Swapping side chains on a nanobody against muconolactone delta-isomerase

The target is muconolactone delta-isomerase, an enzyme from Actinomycetes. The site considered here runs along a beta strand and takes in neighboring helices and a loop, mixing nonpolar side chains with charged ones.

Target sequence: MEFLVTMTTHVPDGTPPDTVDDVRAREAAHSRELAEQGHLLRLWRPPLQPGEWRTLGLFAATDAEELERVLASMPLRIWRIDEVTPLSPHPNDPAGHSK

Starting nanobody: EVQLVESGGGLVQPGGSLRLSCAASGFSSISSRRIGWVRRAPGKGEELVARIIPLSGSTYYADSVKGRFTISADISKNTAYLQMNSLRVEDTAVYYCARLMIFIGGPDLVLIWGQGTLVTVSS

In silico complex, binder last:
């Protein structure tokens, strides 16, 4: 099952820049691990206003409980609001589903 | 790892008020989480009463409680509150604090349940 997740990040005021950099680096490494596991399929940057930090992700998981475990494993989760849109296959999807 | 502990339930007369509290523990901040209250009356299903995302202040109330109940949060105390005014007999239920997944266009899914606190409204 696939889920579109809008991930909006709010770093608390006063957080040291080195701490933010560390979390970003760990997030990037963890995202590669999730991709290798087949959980993270795509990431996009939407249009943003100055100071906004938001990413759209396409995730695969068996159900919402597994998706929550995947999202909770991500280092940036500590500062992130995740909004989940569950997706169903569309018969006209050009991504090539013959069956 | 994360626990939700409710308090503030009890017996009140119709028209009375109660304030429920939900303290989160286990080193997890509620600031960017959706926290809510789900109630279950005897022989009835679950009803999401109210929910909040403390950081943004975004709230929701069931039609059955709008104008009577107010949800709030104190991030510094890692605690959410439900102020229940003008209570009615039909508000009698076990009230569970809950952490919810934020579904867009879908139902609210409970990820973590509290133990529940009984609210009885009767003469």
């Amino acid at each position: 099952m696939e889920f579109l997740v809008t991930m909006t990040t709010h770093v608390p005021d006063g957080t040291p820049p080195d701490t933010v950099d560390d979390v970003r680096a760990r997030e990037a490494a963890h995202s590669r691990e999730l991709a290798e596991q087949g959980h993270l399929l795509r990431l996009w940057r939407p249009p943003l206003q100055p100071g906004e930090w938001r990413t759209l992700g396409l995730f695969a998981a068996t159900d919402a409980e597994e998706l929550e475990r995947v999202l909770a494993s991500m280092p940036l989760r500590i500062w992130r609001i995740d909004e989940v849109t569950p997706l169903s296959p569309h018969p006209n999807d050009p991504a090539g589903h013959s069956k | 790892e994360v626990q939700l502990v409710e308090s503030g339930g009890g017996l009140v007369q119709p028209g009375g008020s109660l304030r429920l509290s939900c303290a989160a523990s286990g080193f997890s901040s509620i600031s960017s989480r959706r926290i809510g209250w789900v109630r279950r009356a005897p022989g009835k299903g679950e009803e999401l009463v109210a929910r909040i995302i403390p950081l943004s202040g975004s709230t929701y109330y069931a039609d059955s409680v709008k104008g009577r109940f107010t949800i709030s949060a104190d991030i510094s105390k890692n605690t959410a509150y439900l102020q229940m005014n003008s209570l009615r007999v039909e508000d009698t239920a076990v009230y569970y604090c809950a952490r919810l997944m934020i579904f867009i266009g879908g139902p609210d899914l409970v990820l973590i349940w509290g133990q529940g606190t009984l609210v009885t409204v009767s003469s």

Residues are numbered sequentially along each chain, not by an antibody scheme. Each step makes one or two swaps in the binding loops (CDRs) of the current lead, the best binder so far. Both the structures and the outcomes are computed predictions, not measurements.

1. Which way does predicted affinity move with I102Y and I104V? Sharply downward. In CDR3, Ile102 and Ile104 both rest against target Glu83 and form backbone hydrogen bonds with target Val84. The variant has no reliable pose, perhaps because the new side chains disturb this strand-like pairing.

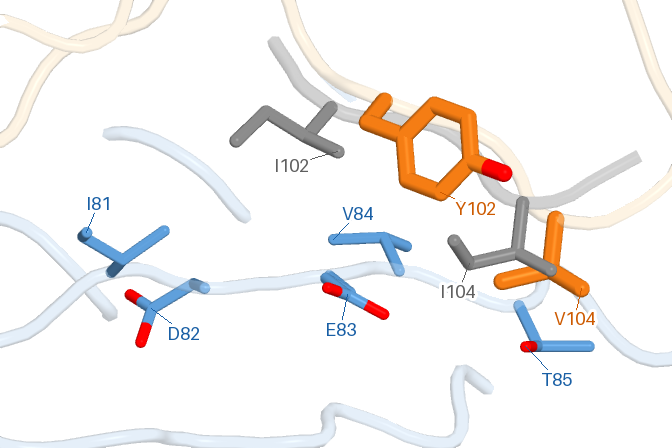
I102Y and I104V beside target Glu83 and Val84, with old side chains gray, new ones orange and target residues blue. In every panel, a dashed line is a polar contact in that particular model; the description keeps to bonds found in a majority of the models.

2. Could M101Y give the binder a tighter hold? No, a far looser one is predicted. Met101 in CDR3 nestles against target Ala64, Glu68 and Val84. With tyrosine, the binder cannot be placed confidently, suggesting that a rigid ring does not fit where flexible methionine does.

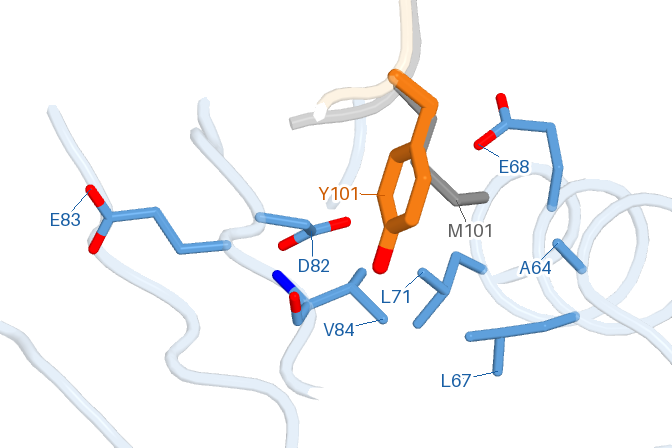
M101Y laid onto the earlier pose, near target Ala64, Glu68 and Val84.

3. Is the variant with R99S and F103P predicted to bind better, worse or the same? Far worse. In CDR3, Arg99 forms a salt bridge with target Glu68, while Phe103 touches target Val84 and Pro86. No convincing pose remains, which could reflect the lost charge, proline's backbone constraint or both.

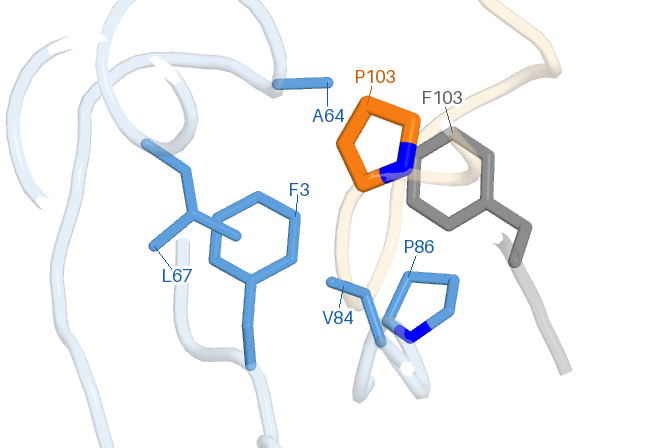
F103P laid onto the earlier pose, near target Val84 and Pro86.

4. What's the predicted effect of R33W and L109K on binding? Positive. In CDR1, Arg33 hydrogen-bonds to the backbone of target Arg77 and Arg80 but sits near the former's positive charge; Trp33 makes no steady contact. In CDR3, Lys109 settles against target Ala64, which leucine only grazes. Less repulsion, or a positive charge near the target's acidic helix, may help. Both swaps enter the current lead.

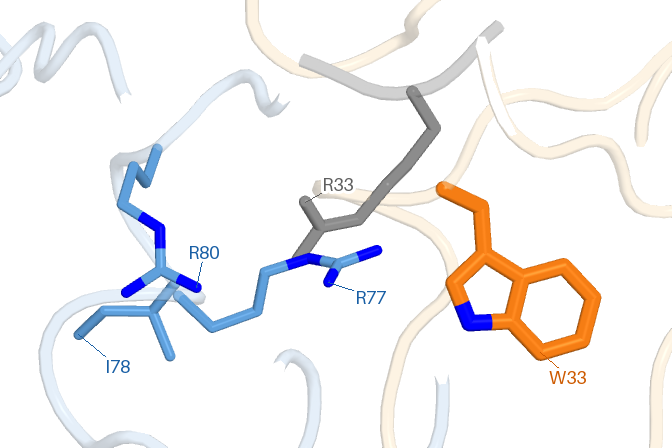
R33W beside target Arg77, Ile78 and Arg80.

5. Would you expect I53T and M101V to loosen the hold? Yes, the modelled hold loosens greatly. Ile53 in CDR2 touches target Ile81, and Met101 meets target Ala64, Leu67, Glu68 and Val84. The variant has no dependable pose; valine may be too short to span that patch.

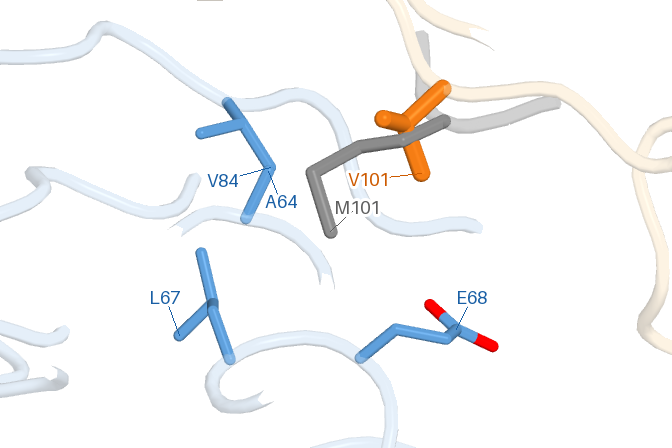
M101V laid onto the earlier pose, near target Ala64, Leu67, Glu68 and Val84.

6. Where does computed affinity go with I102V and I104T? Far downward. The two isoleucines lie along target Glu83 and Val84, and their smaller replacements yield no trustworthy pose. As in step 1, Ile104 loses nonpolar bulk, which may be needed to support the backbone pairing.

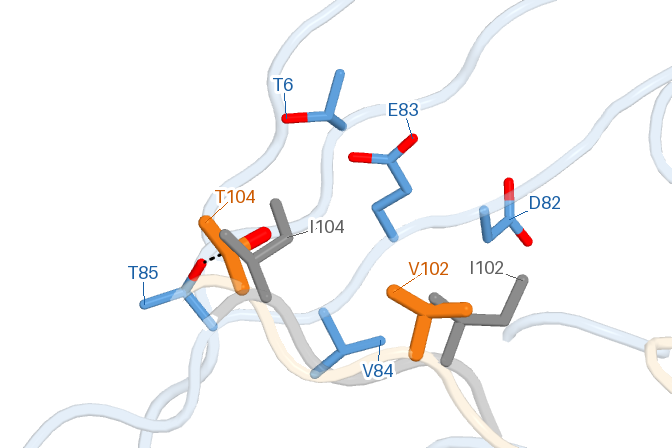
I102V and I104T beside target Glu83, Val84 and Thr85.

7. Could R34F and L111Y tighten the hold? No, the predicted hold is much looser. Arg34 in CDR1 touches target Ile81 and sits near target Arg77, while Leu111 in CDR3 lies against target Ala64, Glu65 and Glu68. The variant cannot be placed reliably, possibly because tyrosine crowds that helix.

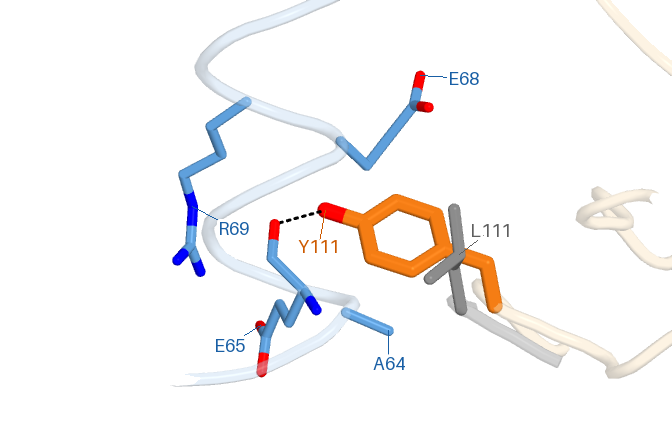
L111Y beside target Ala64, Glu65 and Glu68.

8. Is L111K better, worse or the same as the current lead for predicted binding? Much worse. Lysine might seem suited to target Glu65 and Glu68, yet no convincing pose emerges. Leucine probably supplies a nonpolar fit against their carbon atoms and target Ala64 that charge cannot replace.

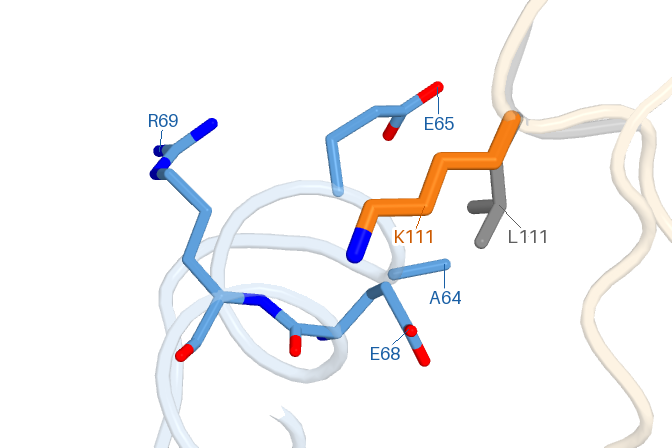
L111K laid onto the earlier pose, near target Glu65, Glu68 and Arg69.

9. What's the modelled effect of I53E and L111G on binding? Negative. Glu53 loses isoleucine's contact with target Ile81, and Gly111 only brushes target Glu68. The pose shifts: binder Phe103 gains target Ala64, but Ser32, Leu55 and Arg99 lose packing against target Arg77, Trp79 and Glu68, respectively. Removing two nonpolar supports may let the binder slide.

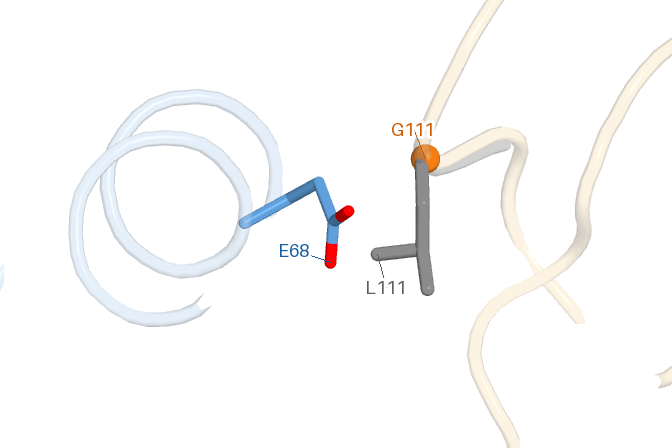
L111G near target Glu68, with the old binder laid onto the new pose.

10. Would you expect S31T and F103V to loosen the hold? Yes, greatly, in the prediction. Ser31 in CDR1 scarcely reaches target Ile78, whereas Phe103 rests on target Val84 and Pro86. The variant has no reliable pose, and shortening residue 103 seems the likelier cause.

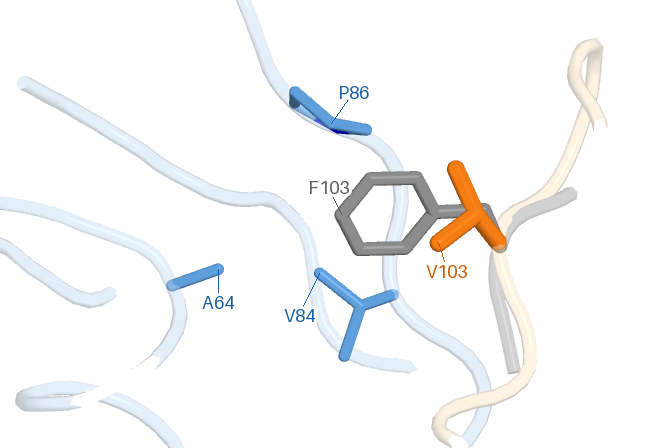
F103V beside target Ala64, Val84 and Pro86.

11. Which direction does predicted affinity take with I53V and G106L? Upward. Val53 touches target Ile81 more lightly than isoleucine does, while Leu106 in CDR3 reaches target Pro86, where glycine has no steady contact. That added nonpolar contact plausibly explains the gain. Both swaps carry forward.

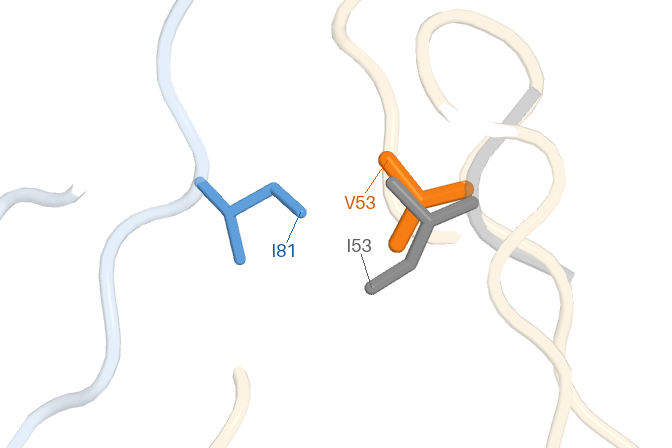
I53V beside target Ile81.

12. Could W33R and R34E give a tighter hold? Yes, a tighter one is predicted. Unlike tryptophan, the restored Arg33 leans on target Arg77. Glu34 has no steady contact, giving up a hydrogen bond to target Arg80's backbone but removing a positive charge near target Arg77, which may offset Arg33's return. Binder Ser32 gains a hydrogen bond to target Arg77's backbone, and Leu55 trades target Ile78 for His10 and Ile81, though binder Leu111 loses some helix contact. Both swaps stay.

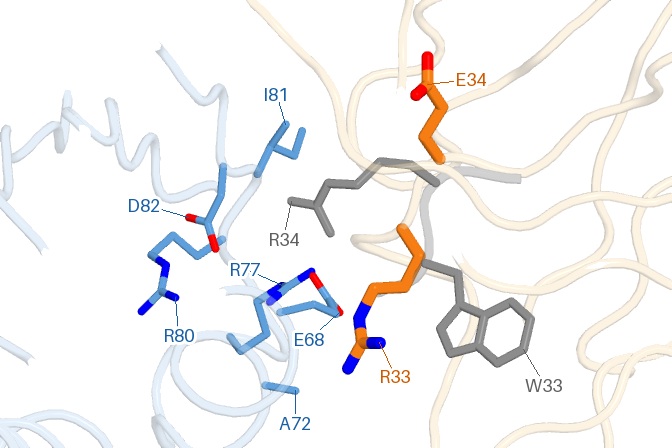
W33R and R34E beside target Arg77, Arg80 and Ile81.

13. With V53L and M101V, is computed binding better, worse or the same? Far worse. Val53 contacts target Ile81, Met101 spans the target's helix and Val84, and their replacements give no dependable pose. Valine at 101 is the suspect shared with step 5, although both steps also alter position 53.

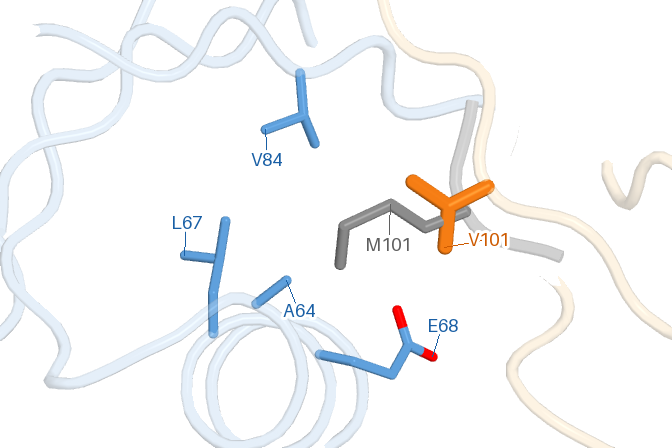
M101V beside target Ala64, Leu67, Glu68 and Val84.

14. What's the predicted effect of S56R and F103M on binding? Positive. In CDR2, Ser56 only grazes target Ile81; arginine lies against it and forms a salt bridge with target Glu83. Met103 keeps phenylalanine's contacts with target Val84 and Pro86. Binder Arg33 gains a hydrogen bond to target Arg80's backbone, while binder Leu55 leaves target Trp79 and Ile81. The salt bridge may drive the gain, and both swaps join the current lead.

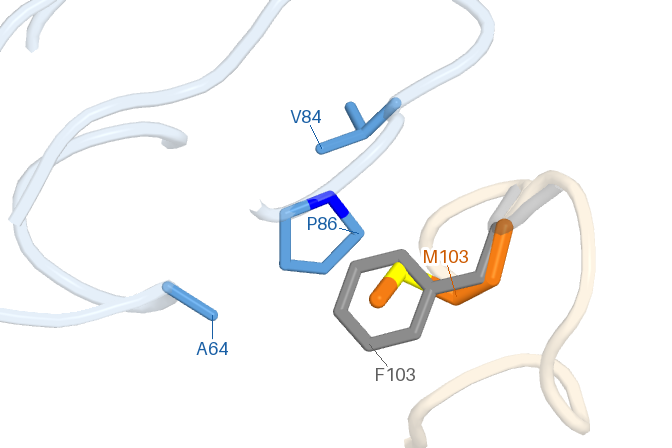
F103M beside target Ala64, Val84 and Pro86.

15. Would you expect E34Y and I102V to loosen the hold? No, the modelled hold is about unchanged. Val102 keeps isoleucine's contacts. Unlike glutamate, Tyr34 touches target Ile81 and hydrogen-bonds to target Glu83, but binder Arg56 trades its salt bridge there for a hydrogen bond to target His10. Gains and losses may cancel, and neither swap is kept.

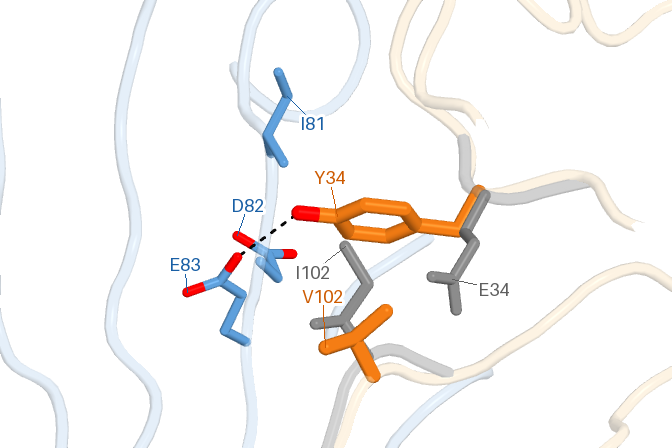
E34Y and I102V beside target Ile81, Asp82 and Glu83.

16. Which way does predicted affinity move with S32Y? Upward. Ser32 in CDR1 only skims the target from Arg77 to Ile81. Tyrosine presses against target His10, Trp79, Arg80 and Ile81 and hydrogen-bonds to that histidine's backbone, apparently filling space that serine leaves empty. Binder Ile104 also gains packing against target Val84. The swap is kept.

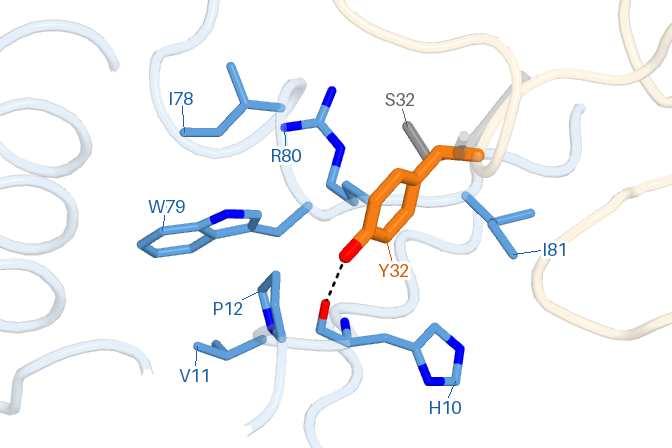
S32Y beside target His10, Trp79, Arg80 and Ile81.

The best design comes from step 16 and is predicted to bind far better than the start. It carries S32Y, R34E, I53V, S56R, F103M, G106L and L109K.

Final sequence: EVQLVESGGGLVQPGGSLRLSCAASGFSSISYREIGWVRRAPGKGEELVARIVPLRGSTYYADSVKGRFTISADISKNTAYLQMNSLRVEDTAVYYCARLMIMIGLPDKVLIWGQGTLVTVSS

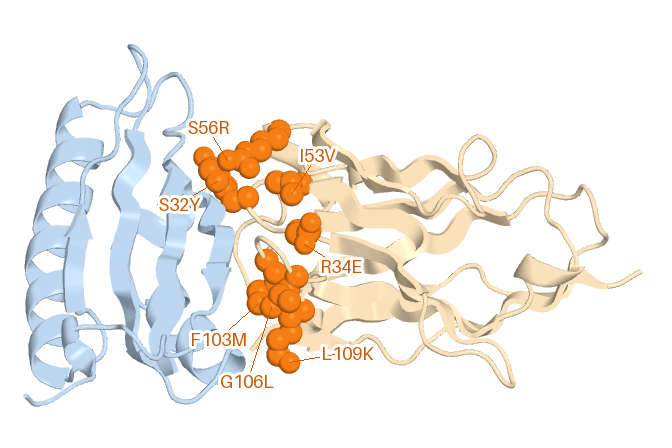
The final complex, with the target pale blue, the binder pale orange and side chains that differ from the start as orange spheres.

What does this target want from a binder? The predictions favor a nonpolar CDR3 whose backbone pairs with target Val84 through positions 102 and 104. They favor isoleucine at 104, while 102 can accept valine, at least alongside Tyr34. Around that pairing, they favor flexible Met101 between helix and strand, methionine or phenylalanine at 103, Leu106 on target Pro86 and Leu111 on target Glu68.

Beyond this core, the favored design pairs binder Arg56, Arg99 and Lys109 with target Glu83, Glu68 and Glu65, respectively. Binder Arg33 hydrogen-bonds to the target backbone, while Leu55 and Tyr32 cover target His10 and Ile81. Only S32Y earns its gain alone, so credit for the other swaps is shared.

The predictions argue against tyrosine at 101 and lysine at 111. Less certainly, because the evidence comes from paired swaps, they also disfavor valine at 101, proline or valine at 103, smaller side chains at 104, and tyrosine or glycine at 111.